# A nanobody against the ribonuclease P protein

The target was the protein component of bacterial ribonuclease P, the enzyme that trims precursor transfer RNAs.

Target sequence: MVRFTFPPSCRIRNRSEYDRVFAAGKSRHTANFRVVIAPAEGDSSRLGLVVSRKVGKAHTRNRVKRLTREWFRLNRHSFISAMDLVVVAKPGAAKLSFNELTLELETVIERWRRDSQSHS

Starting nanobody: QVQLVESGGGLVQAGGSLRLSCAASGFSVSSYTMAWFRRAPGKEREFVAAILGPSGDTFYTDSVKGRFTISRDHAKNTVSLQMNSLRPEDTAVYYCAARPGVFLNRRGEAYSYWGQGTRVTVSA

Folding the sequences together gives this model.
């Protein structure tokens, strides 16, 4: 049975990879996230997560990570171009449902995309 | 509670037309990405068409482009699929689906809510 995947190659893992995204990427803030978006280094989009103790205890942080990874796994092929995406959770992210998280992340990414297509 | 209810299926001869309707409750069709999927007997469910929530942009699988039109009615909170120039290959159960969000997604697993389906049979 074929399923959606989130292989290790789609994860931002190393400190240097995170540093590149923070340095090269553009930050957008929502009520519950800071989202940093850079062009992908390869052919596939990648996800990095930053969920600090400010978000809650371990089980709460793991839930936020799981929901964000599930969102990415289901939607990583829907981006118009491959991107390296770092999602930094704010404390309020602990209360979000999957649907609320999906809408919030997709809205900010779509806004970033439309702004990037503007000519000046 | 979110519900999706399809209607408008039936038997039609090749070359004919049908209009499917999907009544939504529990959310606004303007806020979610709405899609139609179909499943022919013995086959996997496949993407047919989508209309994106806020933008209203529409997308179609190649085999239906130019023949099918997805639309929505904000006042009735419905999504419709106008199917023209029907072919026997269009025979399937058609499902309305919804996902929160603004991205196009052609994968059924990404959709949170589903109708029960409406059968379309196109005879030669």
């Amino acid at each position: 049975m074929v399923r959606f995947t989130f292989p290790p190659s789609c994860r931002i893992r190393n400190r240097s990879e995170y540093d590149r995204v923070f340095a090269a990427g553009k930050s957008r803030h929502t009520a519950n996230f800071r989202v940093v978006i850079a062009p992908a280094e390869g052919d596939s989009s990648r996800l990095g997560l930053v969920v600090s103790r400010k978000v809650g205890k371990a089980h709460t942080r793991n839930r936020v990570k799981r929901l964000t990874r599930e969102w990415f796994r289901l939607n990583r092929h829907s981006f118009i171009s491959a991107m390296d995406l770092v999602v930094v959770a704010k404390p309020g992210a602990a209360k979000l449902s999957f649907n609320e998280l999906t809408l919030e992340l997709e809205t900010v990414i779509e806004r970033w995309r439309r702004d990037s297509q503007s000519h000046s | 509670q979110v519900q999706l209810v399809e209607s408008g299926g039936g038997l039609v001869q090749a070359g004919g037309s049908l209009r499917l309707s999907c009544a939504a409750s529990g959310f606004s069709v303007s806020s979610y990405t709405m899609a139609w999927f179909r499943r022919a007997p013995g086959k996997e469910r496949e993407f047919v068409a989508a209309i994106l929530g806020p933008s209203g942009d529409t997308f179609y699988t190649d085999s239906v482009k130019g023949r099918f039109t997805i639309s929505r009615d904000h006042a009735k909170n419905t999504v419709s699929l106008q199917m023209n120039s029907l072919r026997p290959e269009d025979t399937a159960v058609y499902y309305c689906a919804a996902r929160p969000g603004v991205f196009l997604n052609r994968r059924g697993e990404a959709y949170s809510y589903w109708g029960q389906g409406t059968r379309v049979t196109v005879s030669a």

Residues are numbered sequentially along each chain, not by an antibody convention. The target site was largely helical, mixing nonpolar Phe4, Leu74, Phe79 and Ile109 with polar Asn75, Ser78, Asn99 and Glu106. The binder engaged it through CDR3, its third complementarity-determining loop. All structures and binding changes described here were computed, not observed.

## Ser99, Pro101 and Pro103

With serine in place of Arg99 and prolines in place of Gly101 and Phe103, the predicted interface became far weaker. No reliable binding mode emerged. These CDR3 mutations removed arginine's salt bridge to target Glu106 and the ring lying against target Phe79 and Ile109, and the prolines may have distorted the loop.

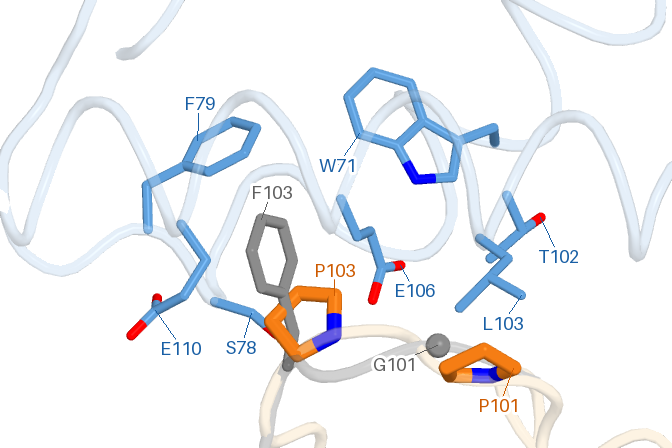
Pro101 and Pro103 overlaid on the earlier pose near target Phe79 and Glu106, with old side chains gray, new ones orange and target residues blue. Here and below, any dashes link polar atoms that lie close in one sampled model; the discussion ignores those that don't recur across predictions.

## Leu54, Ala100 and Leu103

Leucines in place of Pro54 and Phe103, with alanine in place of Pro100, brought a predicted improvement and were carried forward. Binder Leu103 kept the contacts with target Phe79, Glu106 and Ile109, exchanging Ser78 for Glu110. Ala100 still rested on target Asn99, while Leu54 in CDR2 grazed target Thr107. No single mutation could be credited.

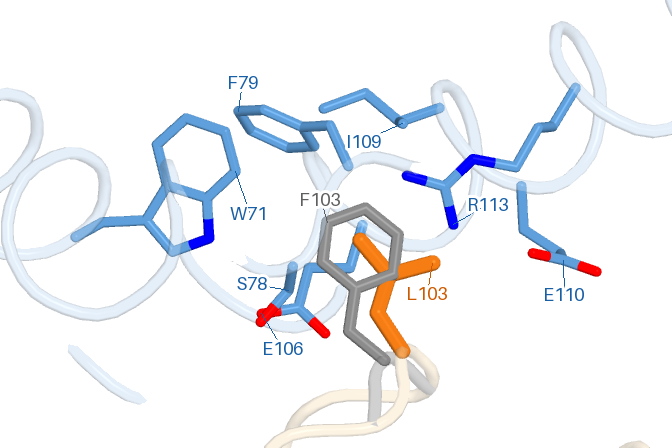
Leucine in place of Phe103, beside target Phe79, Ile109 and Glu110.

## Arg101 and Phe103

With arginine in place of Gly101 and phenylalanine in place of Leu103, the binder was predicted to hold far less tightly than the best design so far. Its placement was uncertain. Glycine had skimmed target Thr102 and Glu106, perhaps leaving no room for arginine.

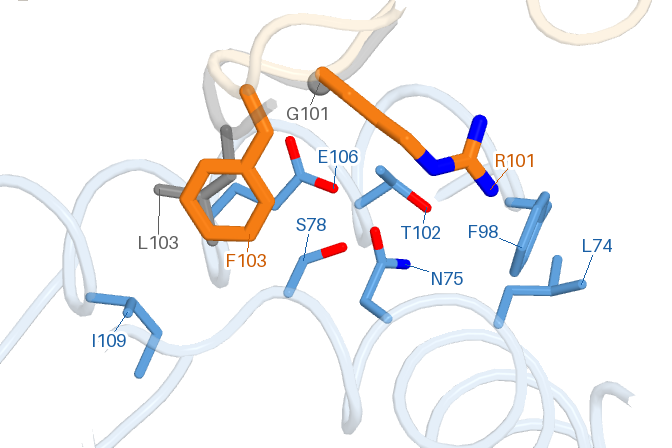
Binder Arg101 and Phe103 with target Thr102, Glu106 and Ile109.

## Gln100, Gln101 and Leu105

Here glutamines in place of Ala100 and Gly101, with leucine in place of Asn105, sharply lowered predicted binding and left no dependable structure. Asparagine had hydrogen-bonded to target Asn75, Ser78 and the Leu74 backbone, which a hydrocarbon side chain cannot do.

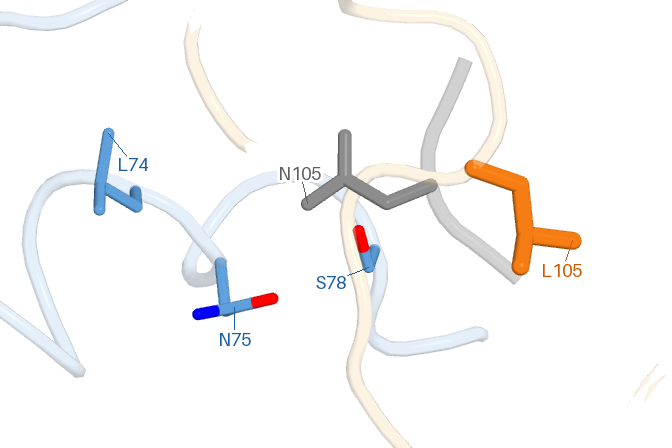
Binder Leu105 overlaid on the earlier pose near target Leu74, Asn75 and Ser78.

## Ala102, Leu110 and Lys113

With alanine in place of Val102, leucine in place of Ala110 and lysine in place of Tyr113, the modelled interface weakened greatly. Two hydrogen bonds disappeared, from Tyr113 to target Asn99 and from Asn105 to the target Leu74 backbone. New contacts, including Leu110 against target Phe4, apparently did not compensate.

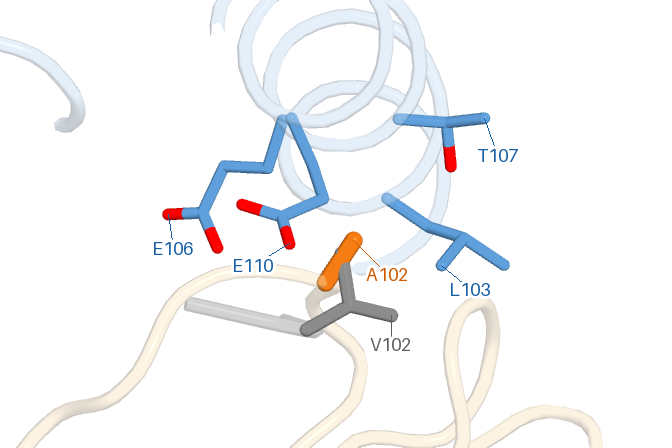
Alanine in place of Val102, beside target Glu106 and Thr107.

## Leu99 and Leu107

Leucines in place of Arg99 and Arg107 brought a large predicted impairment, with no settled pose. Neither could supply the arginines' polar bonds, from position 99 to target Asn75 and Glu106 and from position 107 to target His77.

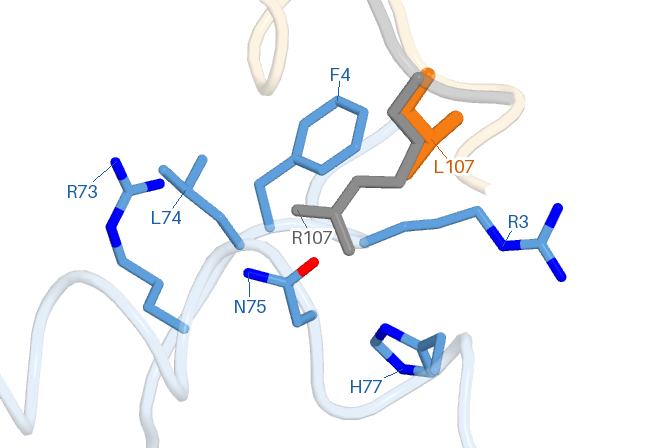
Binder Leu107 overlaid on the earlier pose near target Phe4 and His77.

## Ala55, Lys99 and Glu103

With alanine in place of Ser55 in CDR2, lysine in place of Arg99 and glutamate in place of Leu103, predicted binding was much looser. No trustworthy pose resulted. Glutamate may have been repelled by target Glu106 and Glu110, and lysine kept arginine's charge without its hydrogen-bonding geometry.

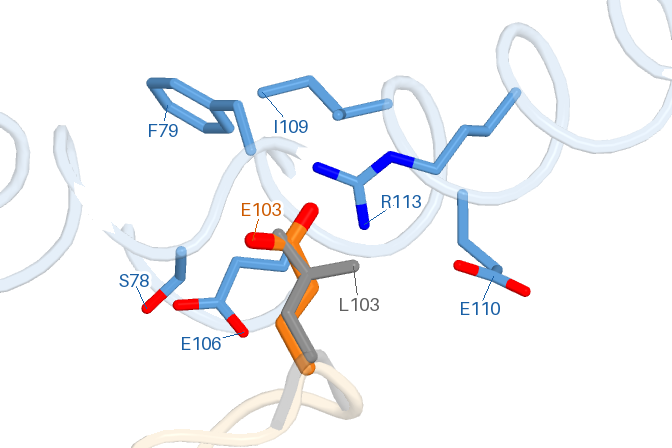
Binder Glu103 overlaid on the earlier pose near target Glu106 and Glu110.

## Leu53 and Pro100

Here leucine in place of Gly53 and proline in place of Ala100 kept predicted binding about steady, and neither was retained. Leu53 in CDR2 brushed target Leu103, and proline reached target Thr102 as well as Asn99, without evident net benefit.

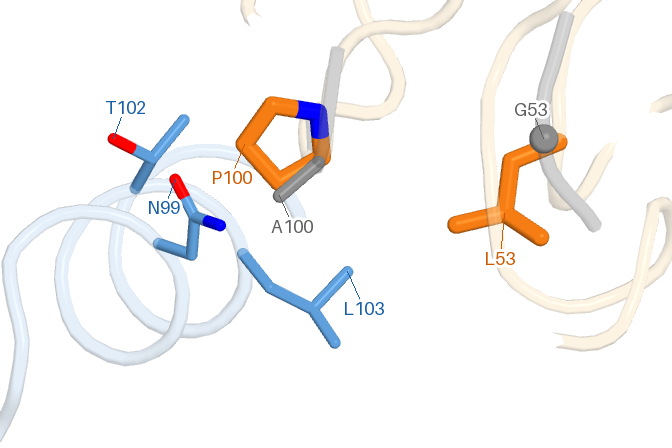
Binder Leu53 and Pro100 with target Asn99, Thr102 and Leu103.

## Ala53 and Phe103

With alanine in place of Gly53 and phenylalanine in place of Leu103, the predicted interface became stronger, making this the best design so far. The ring regained target Ser78 and left Glu110, while binder Asn105 lost its bond to that serine. Ala53 made no lasting contact, so the contacts did not readily explain the gain.

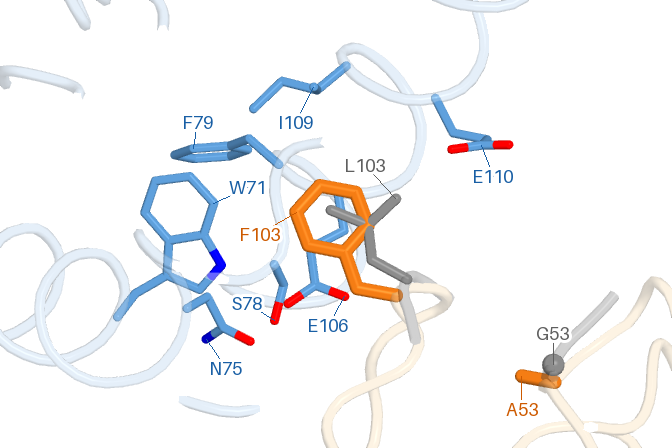
Binder Ala53 and Phe103 with target Ser78, Phe79 and Ile109.

## Met100 and Lys102

Methionine in place of Ala100 and lysine in place of Val102 gave a severe predicted impairment and an uncertain pose. The compact originals had rested on target Asn99 and Glu106, respectively, where longer chains may have fitted poorly.

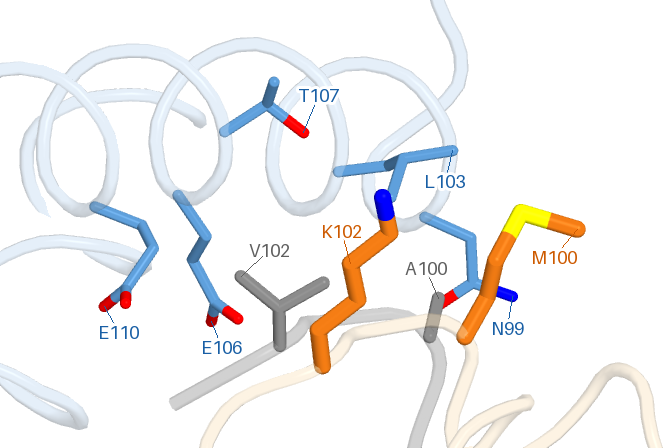
Binder Met100 and Lys102 with target Asn99 and Glu106.

## Ser103, Tyr107 and Ser113

With serines in place of Phe103 and Tyr113 and tyrosine in place of Arg107, the binder was predicted to hold less tightly. Ser103 hydrogen-bonded to target Glu110, and Tyr107 reached target Val2. Losing the ring's nonpolar packing at position 103 and Tyr113's bond to target Asn99 probably outweighed these additions.

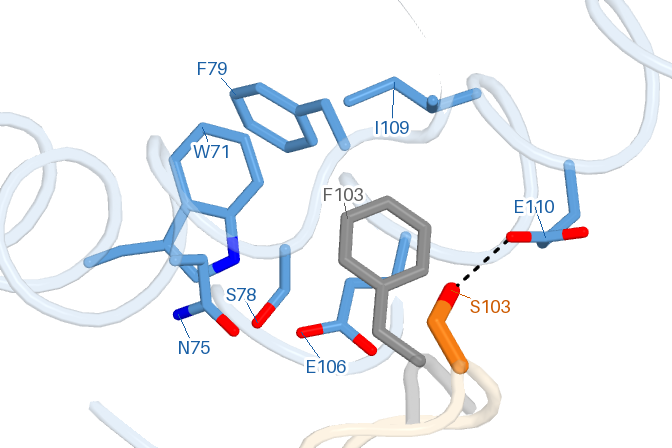
Serine in place of Phe103, near target Phe79, Glu106 and Glu110.

## Tyr104 and Asp105

Here tyrosine in place of Leu104 and aspartate in place of Asn105 greatly lowered computed binding, leaving the complex unresolved. The leucine's backbone had bonded to target Ser78. Aspartate lacks the amide donor with which asparagine had bound the target Leu74 backbone, a plausible cause.

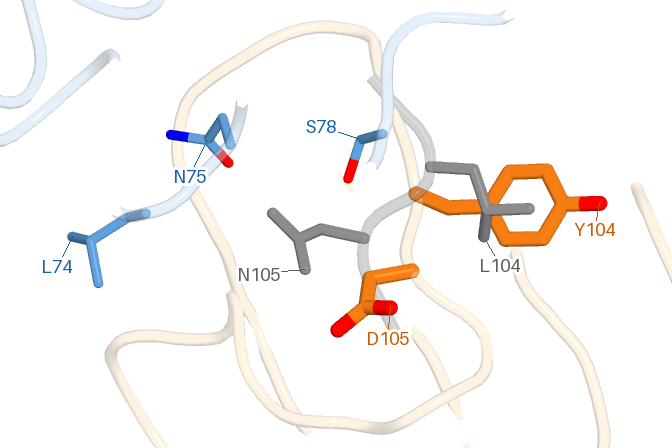
Binder Tyr104 and Asp105 with target Leu74, Asn75 and Ser78.

## Asn99, Gln109 and Met110

With asparagine in place of Arg99, glutamine in place of Glu109 and methionine in place of Ala110, the predicted interface became much weaker. The binder could not be placed reliably, perhaps because the neutral amides forfeited salt bridges to target Glu106 and Arg73.

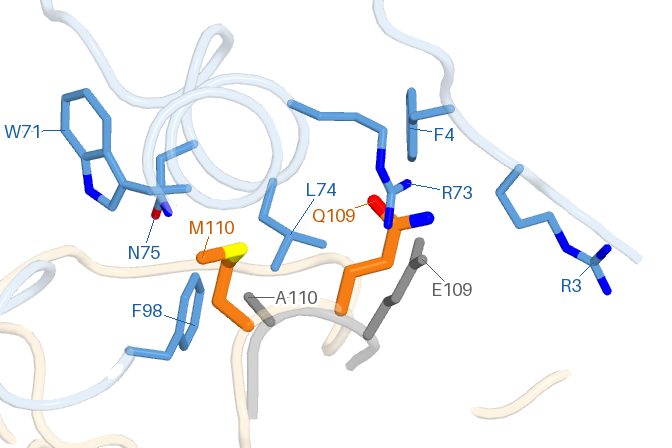
Binder Gln109 and Met110 overlaid on the earlier pose near target Arg73 and Leu74.

## Leu100 and Ser110

Leucine in place of Ala100 and serine in place of Ala110 brought a large predicted impairment. Leu100 added contact with target Leu103, Ser110 still only grazed target Leu74, and binder Phe103 left target Ser78. These small shifts did not explain so large a loss.

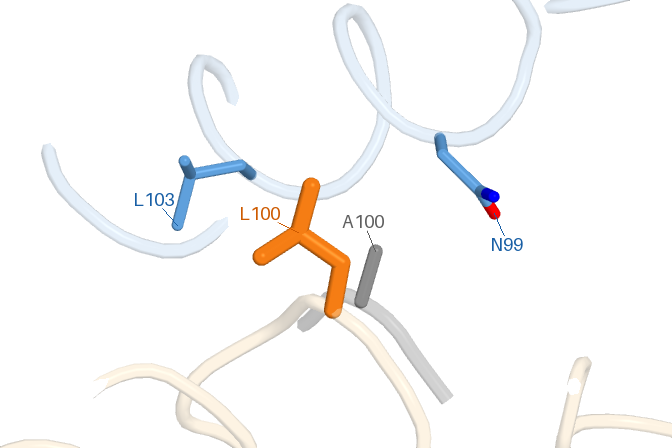
Leucine in place of Ala100, beside target Asn99 and Leu103.

## Tyr102 and Ile107

With tyrosine in place of Val102 and isoleucine in place of Arg107, the modelled binder held far less tightly. Tyrosine added contacts with target Leu103 and Thr107, while isoleucine stayed on target Phe4 but lost the bond to the Leu74 backbone. The bulkier residue at binder position 102 may have strained the fit.

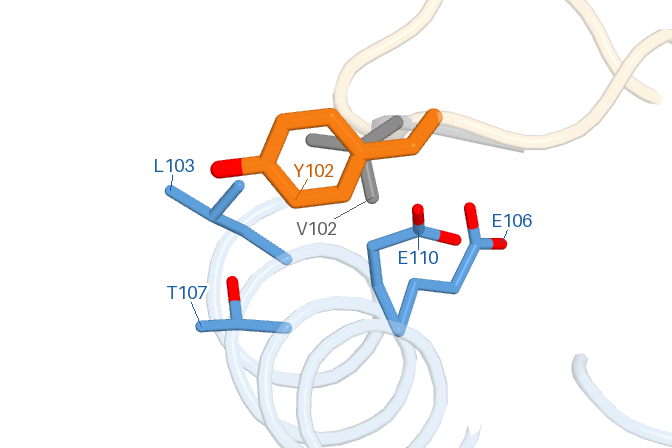
Tyrosine in place of Val102, beside target Leu103, Glu106 and Thr107.

## Thr28, Leu103 and Tyr107

Here threonine in place of Ser28, leucine in place of Phe103 and tyrosine in place of Arg107 raised predicted binding, and all were kept. Tyr107 lay against target Val2, Phe4 and His77, and may have relieved repulsion near target Arg73. Binder Leu103 again reached target Glu110, and Asn105 recovered its bond to target Ser78, although binder Glu109 lost its salt bridge. Thr28 in CDR1 had no persistent contact.

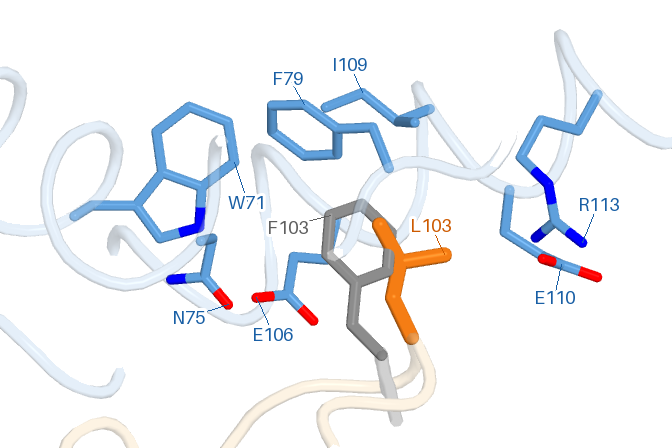
Leucine in place of Phe103, among target Phe79, Glu106, Ile109 and Glu110.

## His99 and Lys102

With histidine in place of Arg99 and lysine in place of Val102, the predicted interface became far weaker, with no credible pose. Both original residues had engaged target Glu106, and the shorter, mostly neutral histidine was unlikely to preserve the salt bridge.

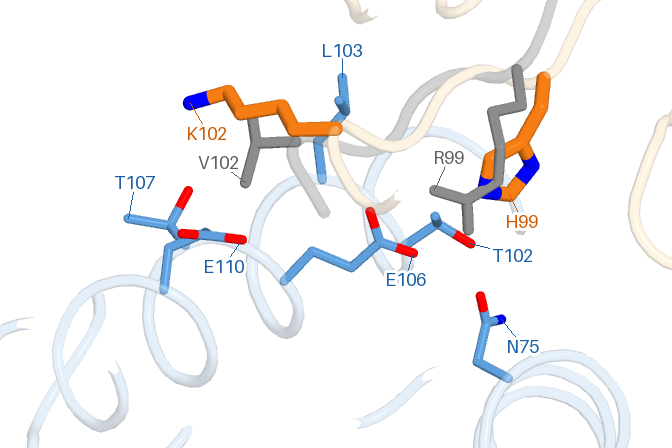
Binder His99 and Lys102 with target Asn75 and Glu106.

## What the target asked of a binder

The best design overall carried Thr28, Ala53, Leu54, Ala100, Leu103 and Tyr107. It had a confidently modelled interface and was predicted to bind far better than the starting nanobody.

Final sequence: QVQLVESGGGLVQAGGSLRLSCAASGFTVSSYTMAWFRRAPGKEREFVAAILALSGDTFYTDSVKGRFTISRDHAKNTVSLQMNSLRPEDTAVYYCAARAGVLLNRYGEAYSYWGQGTRVTVSA

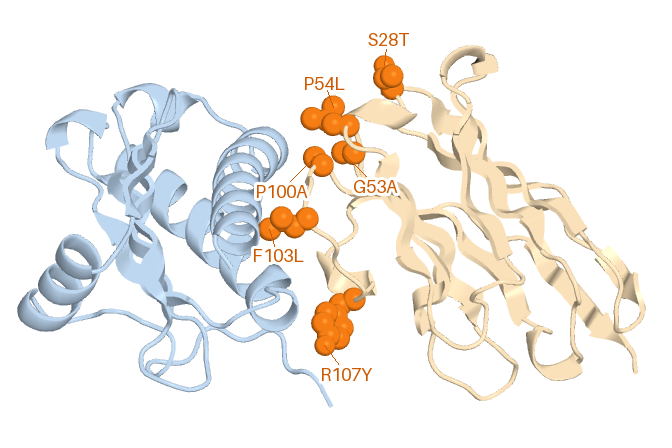
The final complex, with the target pale blue, the binder pale orange and mutated side chains as orange spheres.

The predictions favored a CDR3 with three polar anchors: Arg99 for target Asn75 and Glu106, Asn105 for target Leu74, Asn75 and Ser78, and Tyr113 for target Asn99. They also favored leucine or phenylalanine at binder position 103, against target Phe79 and Ile109, with backbone bonds from positions 102 and 103 to target Glu106. Tyrosine at 107 suited the patch around target Phe4 when those features remained.

The better designs kept the intervening binder residues compact, with alanine or proline at 100, glycine at 101 and valine at 102. The predictions disfavored designs that added bulk there, made position 103 polar or replaced an anchor, even with a similar residue. Because mutations always came in groups, these preferences remained inferences.